# Designing a minibinder against a halobacterial output domain-containing protein

The target is a halobacterial output domain-containing protein from Archaea, possibly a single domain of it, with the sequence: MEADELQEMLEANGELMVAVADFDQPLELHLHDAEIDEESVRLELTDGVLTFEIDAVTGAWQHTHSLADLGLE

The starting design is a minibinder of 91 residues: MRYKVYRVEGDKFIYVETLTSKEVREKYPSGPSMVVDKKNPKLFNALMRALKNPKMRKKLAEFLEAKNGIFYVAISEDGNKVQLSPRPKHQ

All structures and outcomes described here come from computation, and none has been measured.

The site on the target has three parts. The N-terminal region mixes acidic residues (E2, D4, E5, E8) with M1, M9, A12 and N13. A strand running from T58 to W61 offers backbone hydrogen bonds. Beyond it lie Q62, H65 and the nonpolar L67, L70 and L72. The starting binder meets the first part mainly with helix 1 and the following loop, pairs its strand 3 with the second, and covers the third with helices 2 and 3. Each mutation is made in the binder and judged against the working design, meaning the best design so far.

1. L47R, in helix 2, greatly reduces predicted binding. The original leucine rests against target L72, whereas the arginine design has no reliably placed complex. A charged group is probably a poor partner for this nonpolar side chain, since it would give up water without gaining a countercharge. The starting sequence remains the working design.

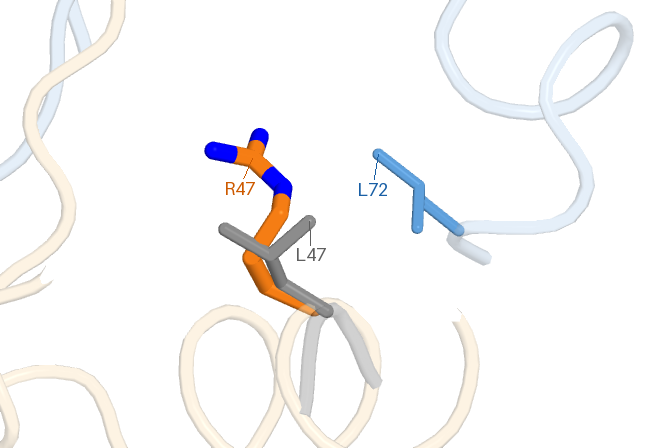
L47R laid onto the earlier design's pose, with the old side chain in gray, the new one in orange and target L72 in blue. The close-ups each come from a single predicted structure, whose polar contacts are dashed; the text counts only contacts that most of the models share.

2. K81F, in strand 5, gives a much poorer predicted binder. The lysine forms a salt bridge with target E5, and with phenylalanine the model cannot settle on a binding arrangement. An aromatic ring cannot pair with a carboxylate, which suggests that the positive charge matters here. K81 stays.

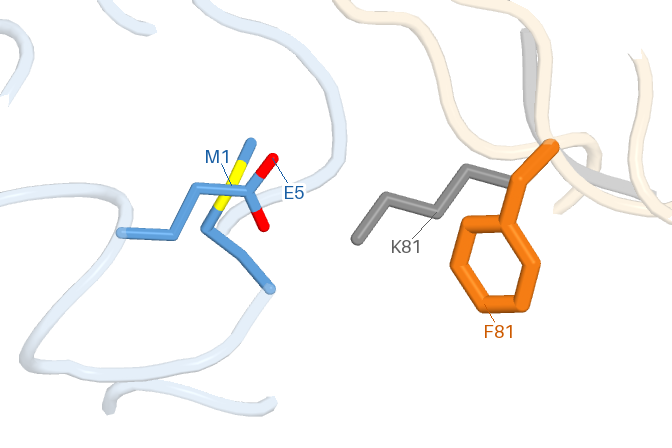
K81F with target M1 and E5.

3. With L60F, in helix 3, predicted affinity increases. The leucine has no consistent contact with the target, but the larger phenylalanine reaches target L70 and L72. Elsewhere, binder M56 now meets target L70, and binder S33 gains a backbone hydrogen bond to target Q62. The ring seems to fill out the hydrophobic patch and help seat its neighbors. L60F enters the working design.

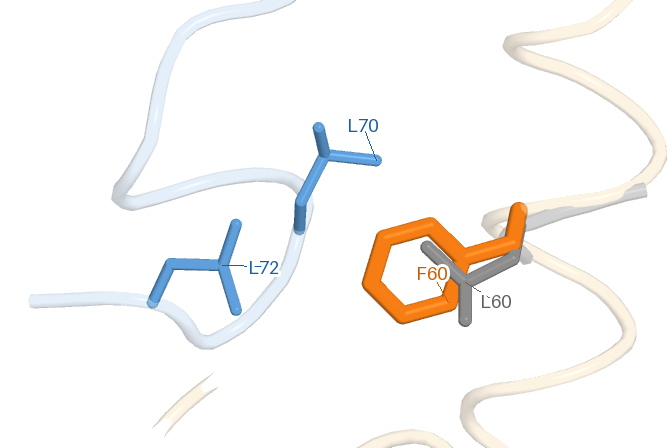
L60F with target L70 and L72.

4. A46V, in helix 2, reduces predicted binding. Both side chains touch target L72, but the hydrogen bonds from binder S33 to target Q62 and from binder N40 to target T58 disappear. Valine branches at its beta carbon, close to the backbone, a shape that suits helices poorly and may shift this part of the binder. Alanine is retained.

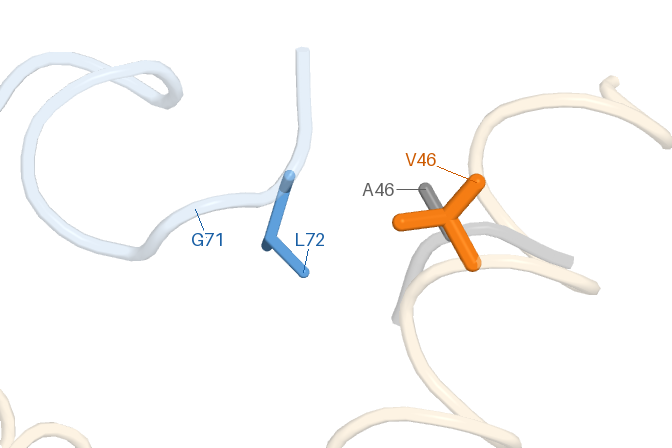
A46V with target G71 and L72.

5. V35T, in strand 3, makes the design less likely to bind, by the model. Valine lies against target M1 and M9 while its backbone pairs with that of target A60. Threonine preserves the pairing and the M1 contact but loses M9. Because the two side chains have nearly the same shape, the likely cost is a polar hydroxyl where a methyl group suited the methionines. The mutation is dropped.

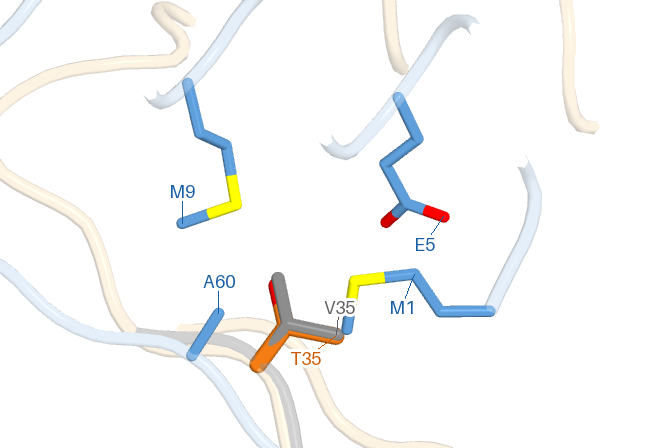
V35T with target M1, E5, M9 and A60.

6. After L47F, in helix 2, predicted affinity decreases sharply. The leucine's contact with target L72 gives way to a complex too uncertain to interpret. Phenylalanine is hydrophobic, so nonpolar character alone is evidently not enough. Together with L47R, the result suggests a space that fits leucine and resists larger side chains. L47 is kept.

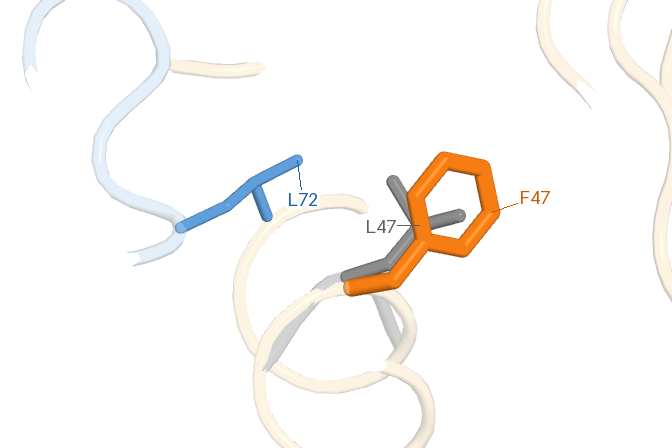
L47F with target L72.

7. R25P, in helix 1, leaves the design far less likely to bind, by the model. Arginine forms salt bridges with target E2 and D4 and leans on E5, while the proline design cannot be docked with confidence. Proline removes the charge and may also distort the helix, and this design cannot separate the two effects. The working design keeps R25.

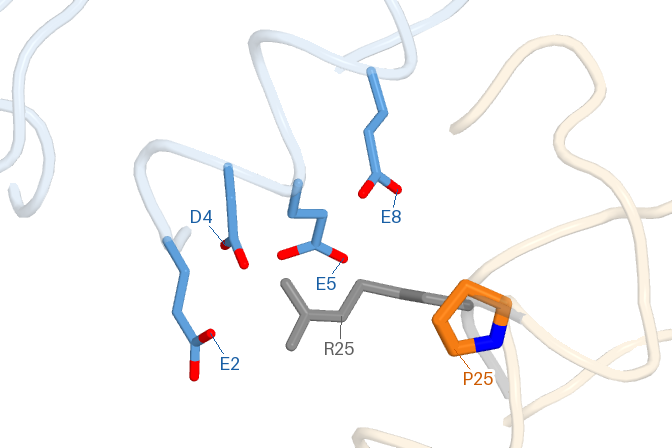
R25P laid onto the earlier design's pose, with target E2, D4, E5 and E8.

8. L43I, in helix 2, yields a poorer predicted binder. Leucine sits against target W61 and L72, whereas isoleucine only grazes these residues, along with target A19 and L67. The two side chains are isomers, so shape is the probable explanation: moving the branch toward the backbone leaves less bulk at the tip, where it meets the target. Leucine stays.

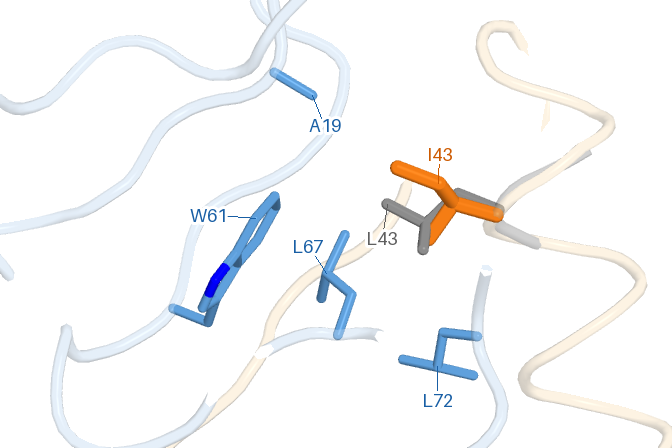
L43I with target A19, W61, L67 and L72.

9. With F63W, in helix 3, predicted binding is greatly reduced. Phenylalanine nestles among target W61, Q62, H65 and L70 and makes a backbone hydrogen bond to Q62. No dependable binding mode emerges for tryptophan. Its fused rings may be too large for such a closely bounded space, and the mutation is discarded.

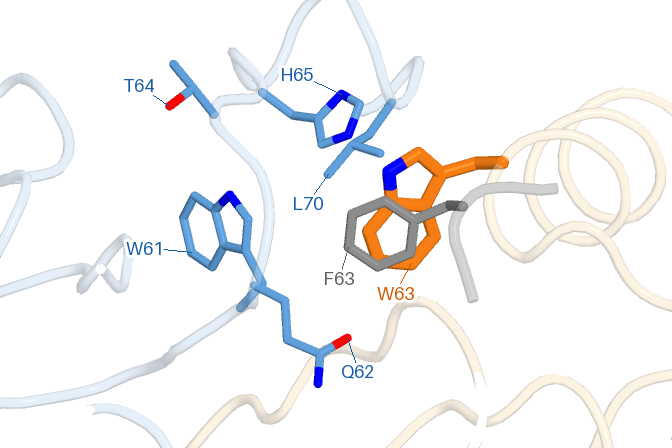
F63W with target W61, Q62, T64, H65 and L70.

10. S30N, in the loop after helix 1, leaves predicted binding essentially unchanged. Serine touches target E8 and M9 and has a backbone hydrogen bond to target N13. Asparagine keeps the M9 contact and hydrogen bonds to E8 instead. One polar interaction appears to substitute for another at little net cost. The working design continues with S30.

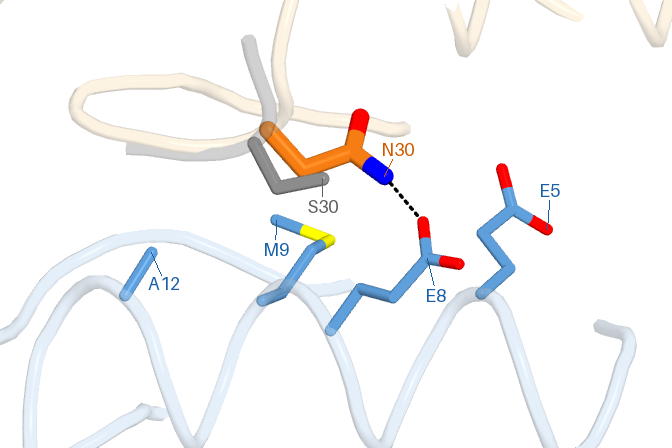
S30N with target E5, E8, M9 and A12.

11. V35D, in strand 3, causes a large decrease in predicted affinity. Valine contacts target M1 and M9 and pairs with the backbone of A60, but the aspartate design has no trustworthy placement. A carboxylate would sit among the methionines and near acidic target E5. Read alongside V35T, this suggests that the penalty grows with polarity. V35 is retained.

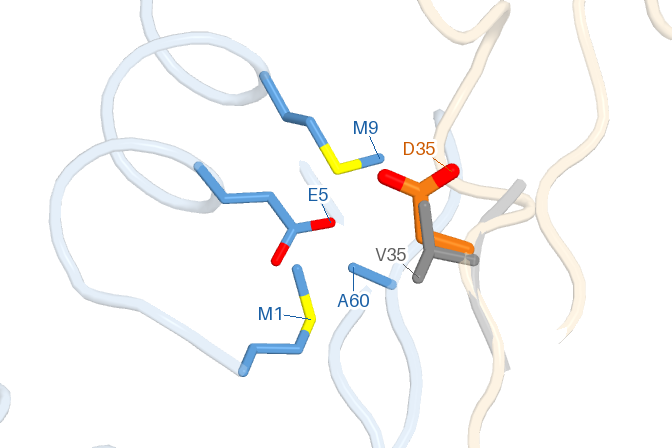
V35D laid onto the earlier design's pose, with target M1, E5, M9 and A60.

12. L43G, in helix 2, produces a much poorer predicted binder. Glycine removes the side chain that meets target W61 and L72, and the model no longer positions the binder reliably. An empty space and a more flexible helix are both plausible causes. Removing the side chain costs more than reshaping it to isoleucine, and L43 remains.

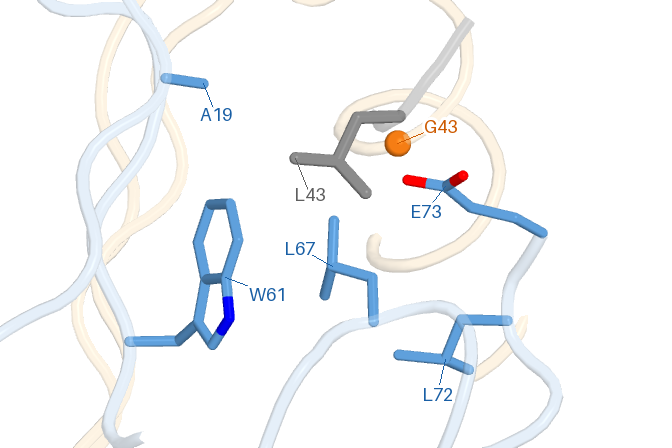
L43G with target A19, W61, L67, L72 and E73.

13. With F63I, in helix 3, predicted affinity decreases. Isoleucine still meets target H65 and L70 but loses W61 and Q62, including the backbone hydrogen bond. The losses spread: binder S33, L43 and M56 part from target Q62, W61 and L70, respectively. Since both a smaller and a larger side chain fare worse, phenylalanine appears well matched to this space, and it is kept.

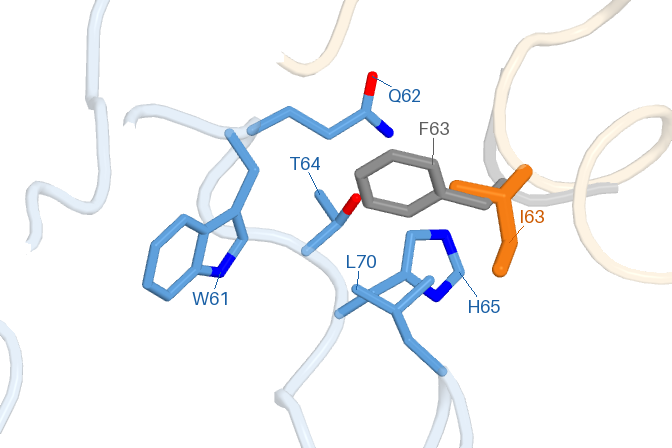
F63I with target W61, Q62, T64, H65 and L70.

14. K39S, in the loop after strand 3, strongly reduces predicted binding. In the working design, lysine hydrogen bonds to the backbone of target D55, while serine merely brushes target T58. Serine is presumably too short to span the gap, although this local change does not fully explain so large an effect. The mutation is not carried forward.

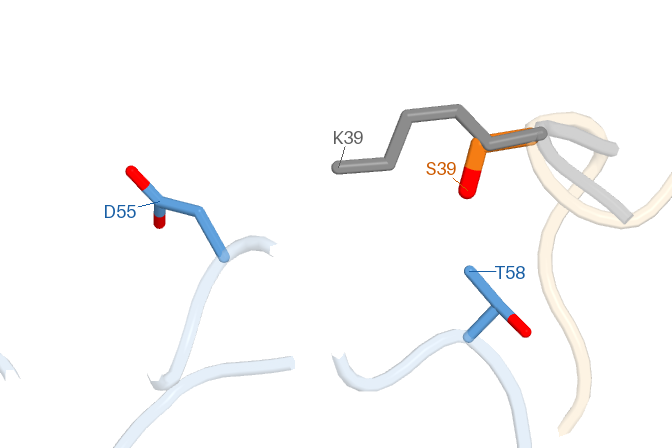
K39S with target D55 and T58.

15. P29L, in the loop after helix 1, gives a better predicted binder. Proline has no lasting contact with the target, whereas leucine lies across target E5, E8 and M9, probably using the nonpolar stems of the glutamates as well as the methionine. Binder S30 gives up its contacts, and binder G31 takes over the backbone hydrogen bond to target N13. Binder R25 also settles against target D4, and binder K89 gains a salt bridge with target E8, so the benefit may come partly from this rearrangement. P29L joins L60F in the working design.

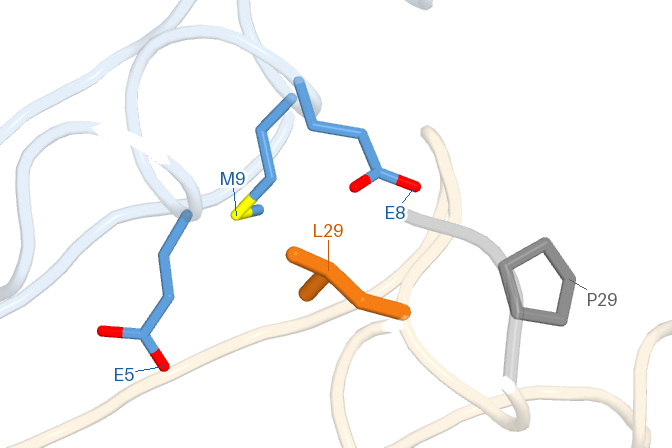
P29L with target E5, E8 and M9.

16. With D37E, in strand 3, predicted binding is improved. Both residues touch target T58 and pair with its backbone. Glutamate, longer by a methylene group, also reaches target M1, resting against it and hydrogen bonding to its backbone. These gains apparently outweigh the repulsion expected from its closeness to target E5. D37E is added to the working design.

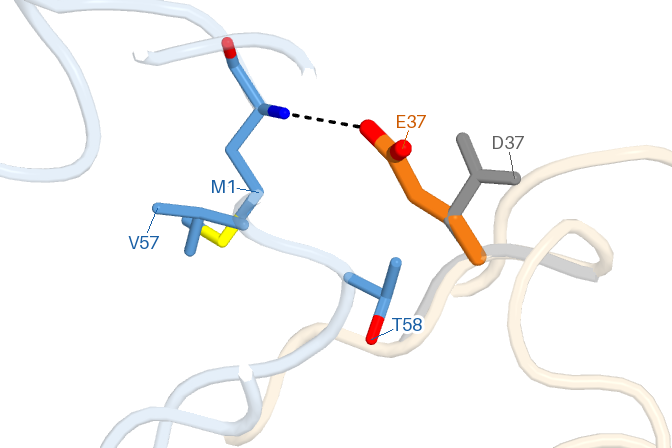
D37E with target M1, V57 and T58.

17. After A46L, in helix 2, predicted binding is about the same. Alanine now only skims target L72, and leucine makes fuller contact with it, to no clear benefit. Tolerance of leucine suggests that the earlier penalty for valine reflects branching more than size, although the working design has changed in between. A46 stays.

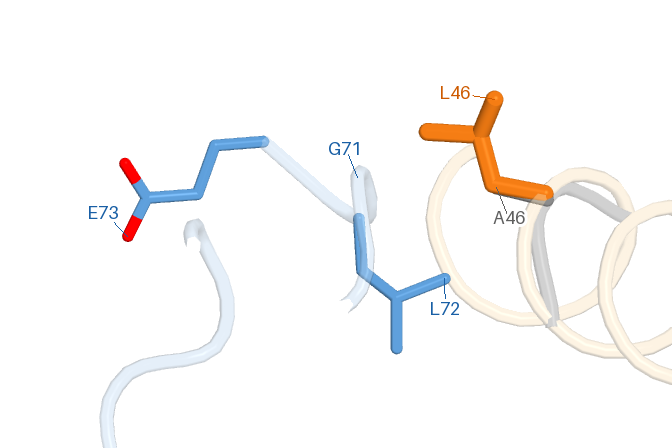
A46L with target G71, L72 and E73.

18. G31R, in the loop after helix 1, sharply decreases predicted affinity. Arginine touches target A12 and N13, but the glycine's backbone hydrogen bond to N13 is lost, as is the packing of binder R25 against target D4. New contacts from binder P32 to target Q62 and from binder V35 to target M9 do not compensate. Glycine may permit a loop conformation that other residues cannot easily adopt. The mutation is set aside.

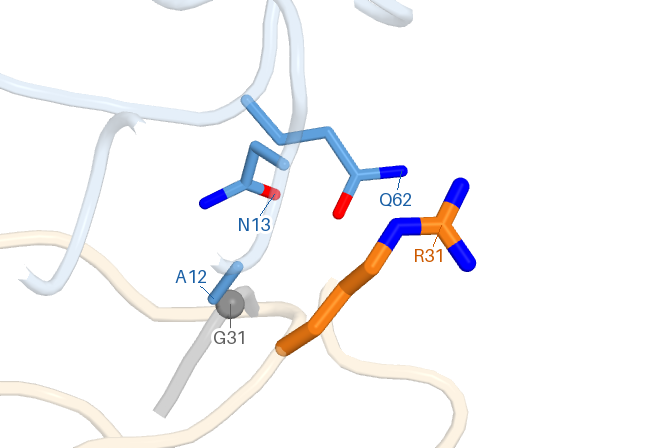
G31R with target A12, N13 and Q62.

19. G31P, at the same loop position, makes the design less likely to bind, by the model. Proline touches target A12 but loses the hydrogen bond to target N13, and the gains and losses elsewhere match those of G31R. The shared pattern supports a role for glycine's backbone freedom, though the contacts do not explain why proline costs less than arginine. G31 is retained.

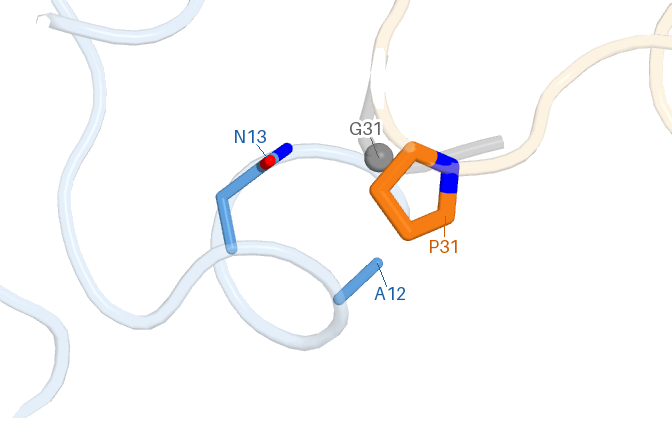
G31P with target A12 and N13.

The best design overall carries P29L, D37E and L60F, has a confidently modelled interface, and is a far better predicted binder than the starting design. Its sequence is: MRYKVYRVEGDKFIYVETLTSKEVREKYLSGPSMVVEKKNPKLFNALMRALKNPKMRKKFAEFLEAKNGIFYVAISEDGNKVQLSPRPKHQ

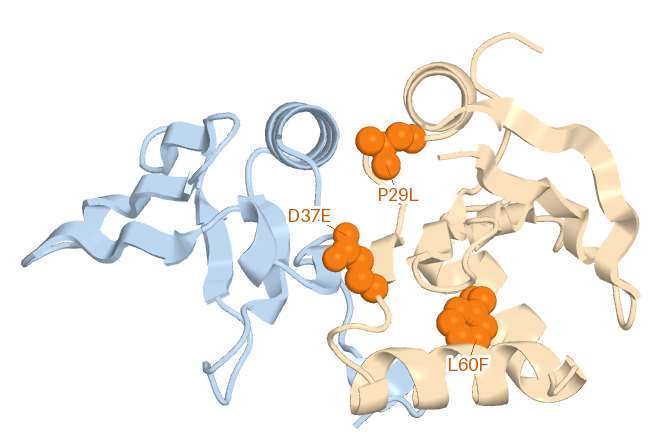
The whole final complex, with the target in pale blue, the binder in pale orange and the side chains that differ from the start as orange spheres.

Against this target, the predictions favor a closely fitted hydrophobic surface over target W61, L70 and L72. In the binder, that means leucine at 43 and 47 and phenylalanine at 60 and 63, with M34 and M56 alongside. Along the target strand, they favor backbone pairing with A60 and T58, using a nonpolar valine at binder position 35 and a glutamate at 37 long enough to reach target M1. Lysine at binder position 39 extends the interface to the backbone of target D55.

At the target's acidic N-terminal helix, the favored binder combines positive charges at 25 and 81 with a leucine at 29 for packing and a glycine at 31 for the backbone hydrogen bond to target N13. Binder positions 30 and 46 accept asparagine and leucine, respectively, without predicted gain. The binder changes to avoid, by the model, are polar residues at 35, larger side chains at 47, a change of size in either direction at 63, beta-branching at 43 or 46, glycine at 43, replacement of G31, and removal of the long basic side chains at 25, 39 and 81.